The target is an XRE family transcriptional regulator from Nitrobacteraceae, or possibly one domain of it: MVNVAAPIITPAQLRAARAWLGWTQMELSARAGVSKRPIVRYELGRSVPHPETLAALQRALESAGIRFHFVGMMGKGISVL

The starting binder is an antibody Fv: VH: QVQLQQSGTELMRPGASVKISCKAFGYTFTTFLMNWMKQRPGQGLDWIGYIIPSSGRTTNNRKFKGKATLTVDRSSSTAYMELSSLTSEDSAVYYCARDGIRGFYLEYWGQGTLVTVSA VL: DIVLTQSPTYLAVSLGQRATISCRASESVDYEGFKRLHWYQQKPGQPPKLLIYRASNLQSGIPARFSGSGSRTDFTLTINPVETDDVATYYCQQSLNLTSTFGSGTKLEIK

Backbone model:
Amino acid sequence: MVNVAAPIITPAQLRAARAWLGWTQMELSARAGVSKRPIVRYELGRSVPHPETLAALQRALESAGIRFHFVGMMGKGISVL
Amino acid sequence: QVQLQQSGTELMRPGASVKISCKAFGYTFTTFLMNWMKQRPGQGLDWIGYIIPSSGRTTNNRKFKGKATLTVDRSSSTAYMELSSLTSEDSAVYYCARDGIRGFYLEYWGQGTLVTVSA
Amino acid sequence: DIVLTQSPTYLAVSLGQRATISCRASESVDYEGFKRLHWYQQKPGQPPKLLIYRASNLQSGIPARFSGSGSRTDFTLTINPVETDDVATYYCQQSLNLTSTFGSGTKLEIK
Repeated sequence: MVNVAAPIITPAQLRAARAWLGWTQMELSARAGVSKRPIVRYELGRSVPHPETLAALQRALESAGIRFHFVGMMGKGISVL
Repeated sequence: QVQLQQSGTELMRPGASVKISCKAFGYTFTTFLMNWMKQRPGQGLDWIGYIIPSSGRTTNNRKFKGKATLTVDRSSSTAYMELSSLTSEDSAVYYCARDGIRGFYLEYWGQGTLVTVSA
Repeated sequence: DIVLTQSPTYLAVSLGQRATISCRASESVDYEGFKRLHWYQQKPGQPPKLLIYRASNLQSGIPARFSGSGSRTDFTLTINPVETDDVATYYCQQSLNLTSTFGSGTKLEIK
């Protein structure tokens, strides 16, 4: 069972981080090792990916120098290292 | 300092298989894609494909499907390429190269591995 | 597949002069303002070395006499001034959609 106490990146944060790096959704898919469909659907607000998929997306973006900011559980922005 | 160290020269007979290694140093192996290229003597560069070290997934150039198989050993930070059913057309220098994080340019290259296939 | 056409195939330039190498793509390699066209130098017996990434960004350690420009389908590598160390073959590469295609190369020689 996944502990949901940790904040979840938002579609806006995902889109902003990907755009900062110049990655297409396909390129993010490759780097995170997940299929493209969950990314496309999340950015459109159509569905929320499984926690494992969100974690993989976040790890890939953080490994590339993105830092995600939260106030409590609310995503508030990104910065770059 | 980022470095890719490839295995040495291979002298092979037609029909055999050969496995080339590319050991990575100086960075987190699973963060970047590993690409492979072929260059025949006096010729340009052909992209063979890449492997995603974190998942083991690959994308190969259609020209090399069935010819080249890409794998990794994450514990040793080593990428491998196996060439099967060797012919004289496979005689070339083969390079591994790590991409750049922002655009899949080929930032660091191995020194190359010469494969010679002779009768 | 995106075809990259380099010109000229052979280029002879006097020391101290400007060398200009062209790479034309069969379709745009721009995506959301990011140009997926890169330049490499290769000397005999050595692997290629990255010079310019994303059309115009100079790789760390590369002399400022190398520069790149262009967008969409038309890209240029400029070497100014040409020095003896620049005798090499130059390749362009596109990386759109996680696939790579290389130009056929331009050999630079000193007159």

Numbering is sequential along each chain. Binder residues are marked heavy or light, and unmarked residues belong to the target. The site centres on two helical stretches, R18 to L21 and M26 to A32, and the loop between them. Initially, heavy CDR3 reaches W20, L21, W23, E27, R31 and A64, while the light chain lies along the loop and the second stretch. All structures and outcomes here are computed predictions, with no affinity measurements behind them.

## Candidate 1

Heavy R102→P replaces an arginine that hydrogen-bonds to the W20 backbone and touches L21, while light Y31→F alters a ring resting on T24. The candidate scores below the starting design, which remains the current lead. Light F31 spreads over G22 to T24, but proline keeps only the L21 contact, and heavy I101 and heavy R57 lose hydrogen bonds. These polar losses may outweigh the added packing.

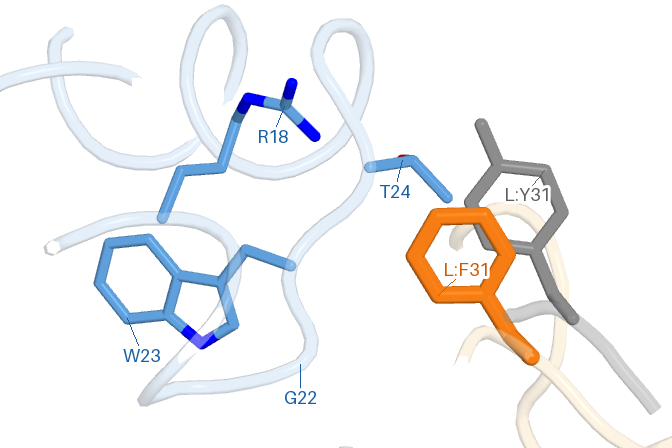
Light Y31→F near G22, W23 and T24, with the old side chain gray, the new one orange and target residues blue. Only one of the repeated predictions is pictured each time, with dashes for its possible hydrogen bonds; the description keeps to bonds found in a majority of the models.

## Candidate 2

Heavy I52→V shortens a side chain lying against A30, and heavy F104→W enlarges the ring on E27 and R31. The pair is predicted to improve binding and becomes the current lead. Valine only grazes the target, and tryptophan retains E27. The gain may be indirect: although its neighbours lose hydrogen bonds, heavy R102 forms new ones with W23, A64 and L81.

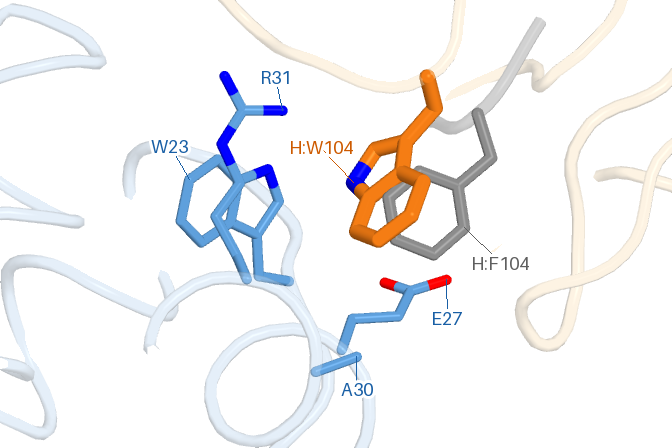
Heavy F104→W beside W23, E27, A30 and R31.

## Candidate 3

Light F34→L changes a ring covering L21 and G22. Light R36→N replaces an arginine that bonds to the G22 backbone and forms a salt bridge with E27. Predicted binding is greatly reduced, and the binder cannot be placed reliably. Asparagine is probably too short to span both partners and lacks the charge, though losing the ring may also matter.

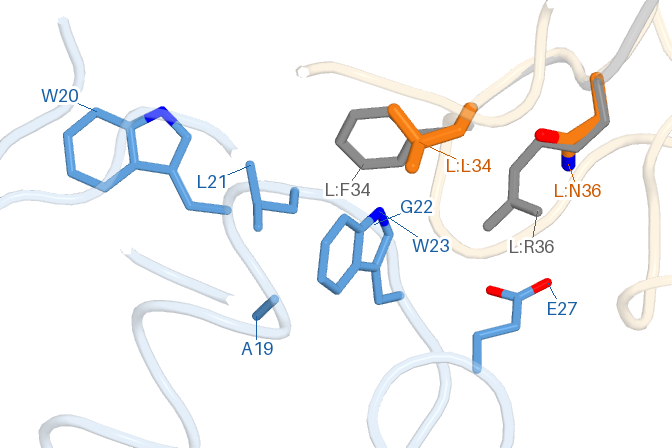
Light F34→L and light R36→N, overlaid on the earlier pose near L21, G22 and E27.

## Candidate 4

Heavy D99→L replaces the salt-bridge partner of R31, and heavy G100→D puts an acid where glycine skims that arginine. Together they are predicted to weaken binding. Leucine hardly reaches R31, and heavy D100 bonds to it through its backbone, so the relocated charge apparently cannot restore the bridge. Heavy R102 also exchanges A64 and L81 for W20 and L21.

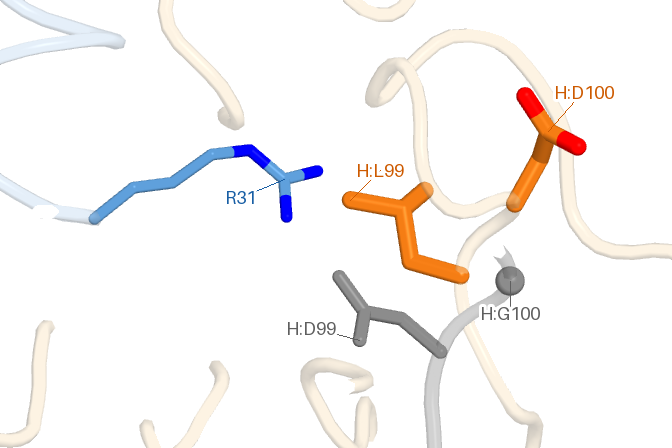
Heavy D99→L and heavy G100→D next to R31.

## Candidate 5

Heavy D99→T substitutes a small polar residue for the acid paired with R31, while light F34→Y adds a hydroxyl to the ring over L21 and G22. This candidate is predicted to bind worse than the current lead. Tyrosine gains a hydrogen bond to the A19 backbone, but threonine only brushes R31, and heavy R102 again releases A64 and L81. As with leucine, the missing charge is a plausible cause.

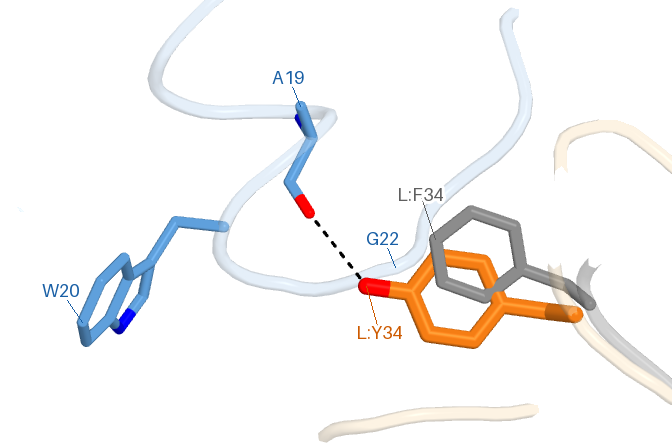
Light F34→Y near A19, W20 and G22, with the old binder overlaid on the new pose.

## Candidate 6

Heavy T31→N and heavy I101→F alter residues touching S63 and A64, respectively. The result scores above the current lead and replaces it. Both new residues hydrogen-bond to R31 through their backbones, and phenylalanine extends across S63, A64 and G65. Broader coverage of this helix end and better backbone placement could explain the gain, although neither mutation is tested alone.

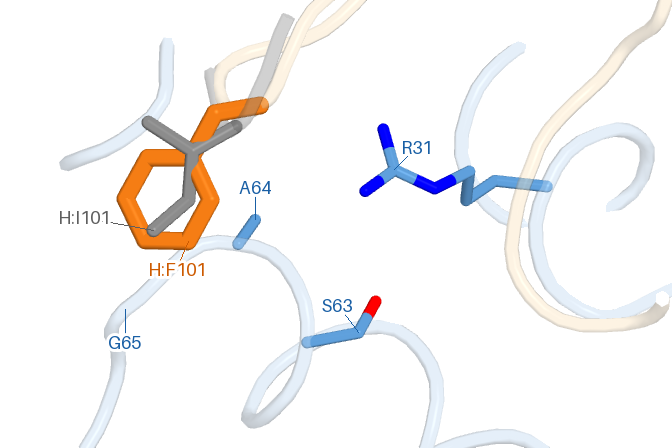
Heavy I101→F among R31, S63, A64 and G65.

## Candidate 7

Light R36→V removes the arginine holding G22 and E27, and light N97→K introduces a positive charge at a position marginally touching E27. Predicted binding is sharply reduced. No dependable model of the complex emerges, which suggests that a lysine elsewhere cannot stand in for this arginine.

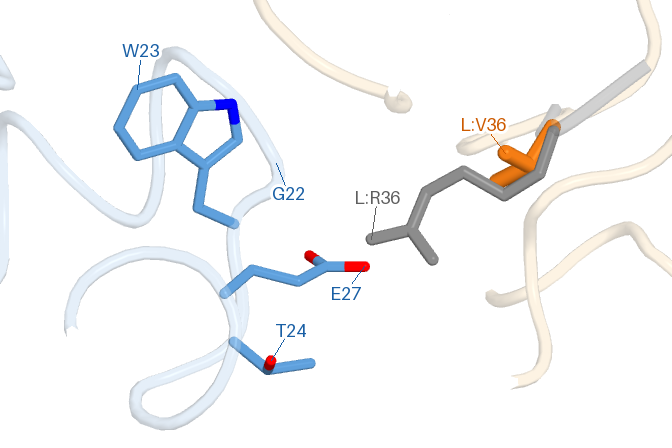
Light R36→V, overlaid on the earlier pose near G22, W23, T24 and E27.

## Candidate 8

Heavy G103→E adds an acid where glycine lies close to W23 and R31. Light R54→E reverses the charge of a residue bonded to the L21 backbone. The candidate scores far below the current lead. Light E54 makes no lasting contact, heavy E103 forms no bridge with R31, and heavy N31 loses its bond there. Glutamate cannot donate a hydrogen bond to a backbone carbonyl, and it may also crowd the glycine position.

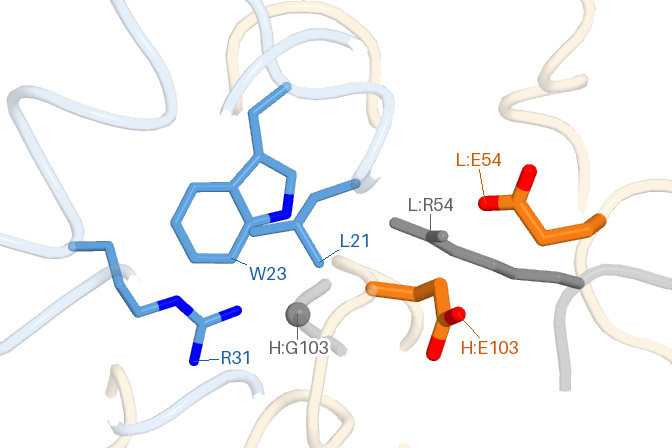
Heavy G103→E and light R54→E with L21, W23 and R31.

## Candidate 9

Heavy W104→F restores the original ring where tryptophan meets E27 and R31, and light Y31→F removes the hydroxyl from a residue on G22 and T24. Predicted binding is essentially unchanged, and neither mutation is kept. Heavy F104 adds W23 while light F31 gives up G22, so small gains and losses may cancel.

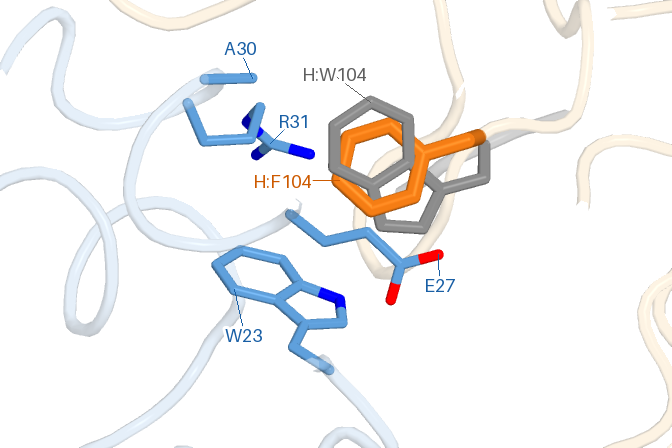
Heavy W104→F against W23, E27, A30 and R31.

## Candidate 10

Heavy F32→T removes a ring lying against R31, and heavy Y50→R replaces one that skirts A30. The mutations are predicted to impair binding. Threonine hydrogen-bonds to R31, but the new arginine finds no stable partner, heavy N31 loses its R31 bond, and heavy F101 leaves A64 and G65. The new polar contact seems insufficient to repay the lost packing.

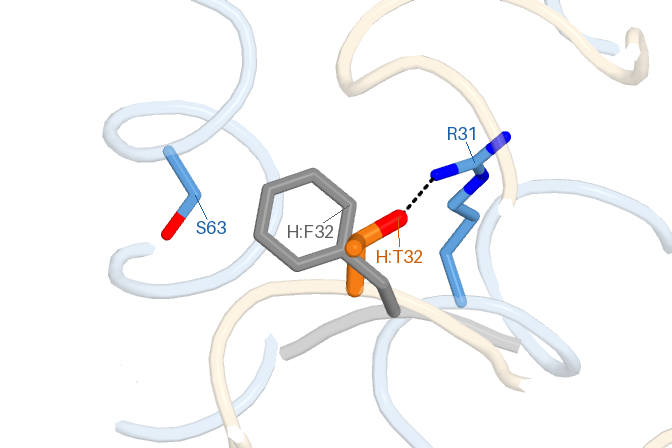
Heavy F32→T near R31 and S63.

## Candidate 11

Heavy F101→L shrinks the residue that covers S63 to G65 and bonds to R31. Light L98→I moves the branch point of a side chain on M26, E27 and A30. Predicted binding is reduced. Heavy L101 retains only A64 of its patch and shifts its backbone bond to W23, while light I98 loses A30. Shape therefore appears to matter beyond hydrophobicity at one or both positions.

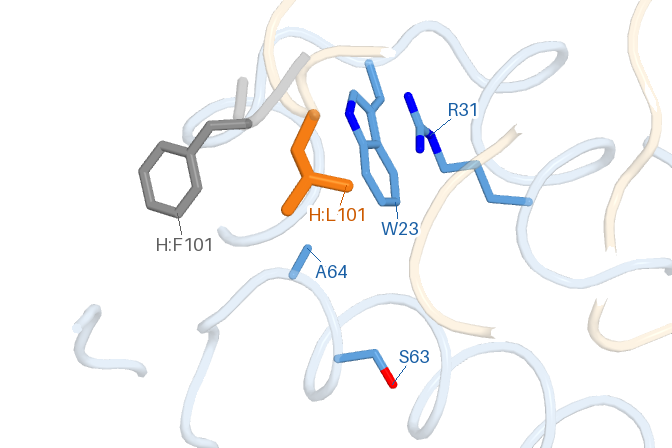
Heavy F101→L near W23, R31, S63 and A64, with the old binder overlaid on the new pose.

## Candidate 12

Heavy F101→Y adds a hydroxyl to the ring on S63 to G65, and light R36→G deletes the side chain linking G22 and E27. The candidate is predicted to bind far worse, and its placement is too uncertain to assign contacts. Given candidates 3 and 7, the missing arginine is the likelier cause, leaving tyrosine's own effect unresolved.

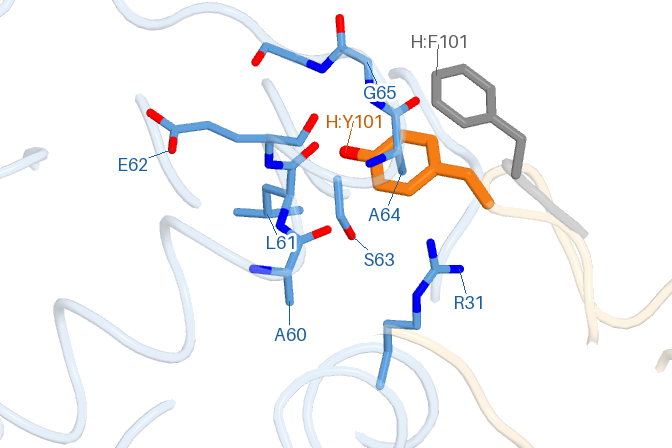
Heavy F101→Y, overlaid on the earlier pose near R31 and A60 to I66.

## Candidate 13

Heavy Y50→W enlarges the ring at the edge of A30, while light R36→H puts histidine at the position bonded to G22 and E27. This pair is predicted to weaken binding severely, again without a trustworthy bound arrangement. Histidine can donate hydrogen bonds, but it is shorter than arginine and mostly neutral, probably making it a poor partner for E27. Tryptophan's share is unknown.

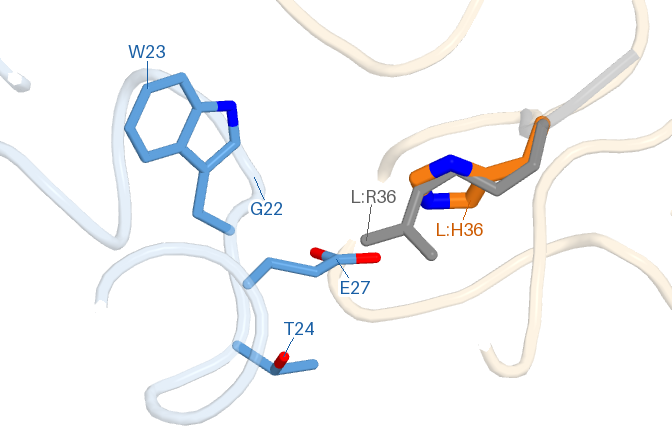
Light R36→H, overlaid on the earlier pose beside G22, W23, T24 and E27.

## Candidate 14

Heavy W104→F again reduces the ring on E27 and R31, now alongside light S95→Y at a position just reaching E27. Predicted binding is improved, and this becomes the current lead. Phenylalanine lies against W23 and E27, tyrosine makes little direct contact, and light N97 gains a backbone hydrogen bond to E27. Comparison with candidate 9 suggests that tyrosine helps, perhaps by positioning light CDR3, but the light Y31→F mutation there prevents a clean attribution.

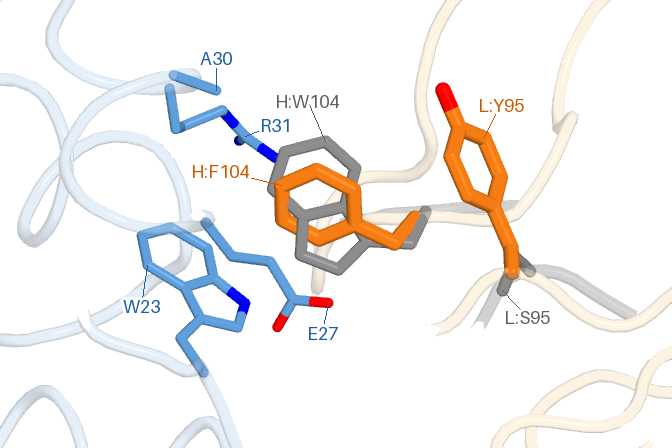
Heavy W104→F and light S95→Y with W23, E27, A30 and R31.

## Candidate 15

Heavy G100→E changes a glycine whose backbone bonds to R31. Heavy R102→K replaces the arginine hydrogen-bonded to W23, A64 and L81. The result scores far below the current lead. Glutamate scarcely meets R31, and lysine rests on W20 and L21 without the former bonds. Charge alone may not substitute for arginine's branched hydrogen-bonding group, and replacing glycine may distort the loop.

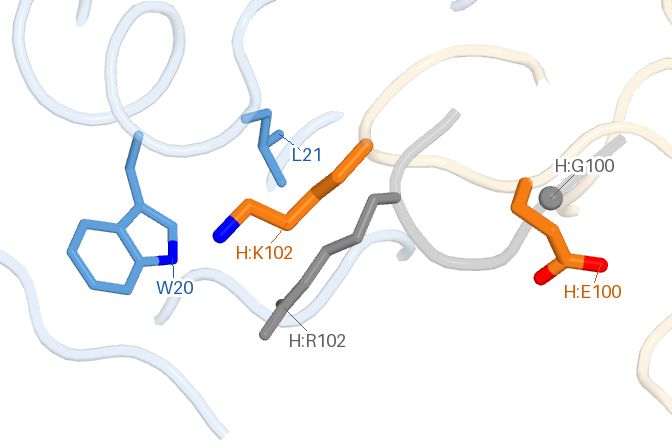
Heavy R102→K and heavy G100→E with W20 and L21, the old binder overlaid on the new pose.

## Candidate 16

Heavy G103→L adds bulk where glycine grazes W23 and R31, while light Y31→S removes a ring spanning G22 to T24. The combination is predicted to impair binding greatly. Leucine makes only glancing contacts, serine hardly reaches T24, and heavy R57 and light N97 lose hydrogen bonds to V34 and E27, respectively. Uncovering the target loop and crowding heavy CDR3 are both plausible causes.

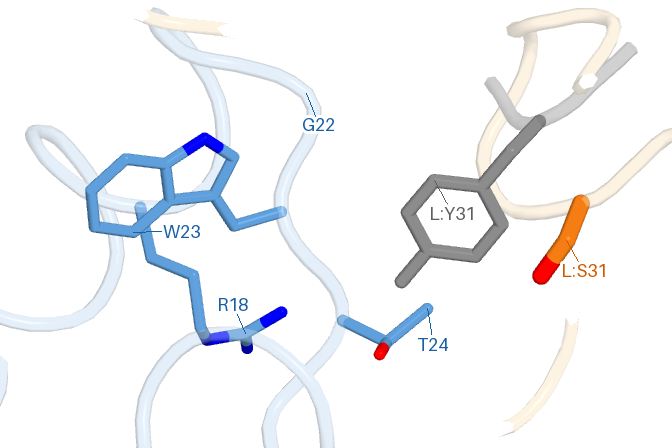
Light Y31→S near R18, G22, W23 and T24.

## What the predictions favour

The best design overall is candidate 14: VH: QVQLQQSGTELMRPGASVKISCKAFGYTFTNFLMNWMKQRPGQGLDWIGYIVPSSGRTTNNRKFKGKATLTVDRSSSTAYMELSSLTSEDSAVYYCARDGFRGFYLEYWGQGTLVTVSA VL: DIVLTQSPTYLAVSLGQRATISCRASESVDYEGFKRLHWYQQKPGQPPKLLIYRASNLQSGIPARFSGSGSRTDFTLTINPVETDDVATYYCQQYLNLTSTFGSGTKLEIK

It carries heavy T31→N, heavy I52→V, heavy I101→F and light S95→Y, with heavy position 104 back at phenylalanine. It is predicted to bind far better than the start, and its interface is modelled with confidence.

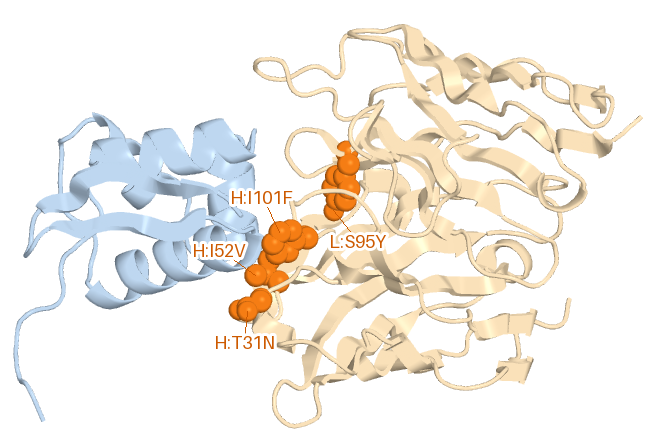
The final complex, with the target pale blue, the binder pale orange and side chains that differ from the start as orange spheres.

The predictions favour a binder that matches both charges on the target's second helical stretch: light R36 for E27 and heavy D99 for R31. Every candidate lacking light R36 is predicted to bind far worse, and both lacking heavy D99 worse. Arginines also suit the exposed target backbone, with light R36 reaching G22, light R54 reaching L21, and heavy R102 reaching A64 and L81.

Around these polar contacts, the preferred side chains are largely aromatic: heavy F101 over S63 to G65, heavy F32 against R31, and light Y31 and light F34 along L21 to T24. Heavy position 104 accommodates phenylalanine or tryptophan, and leucine suits light position 98 beside M26 and E27.

Because mutations come in pairs, preferences at single positions remain inferences. Within that limit, the predictions argue against neutralising either salt bridge, replacing the backbone-binding arginines, exchanging interface rings for smaller non-aromatic residues, or putting acidic or bulky side chains in place of heavy G100 and heavy G103.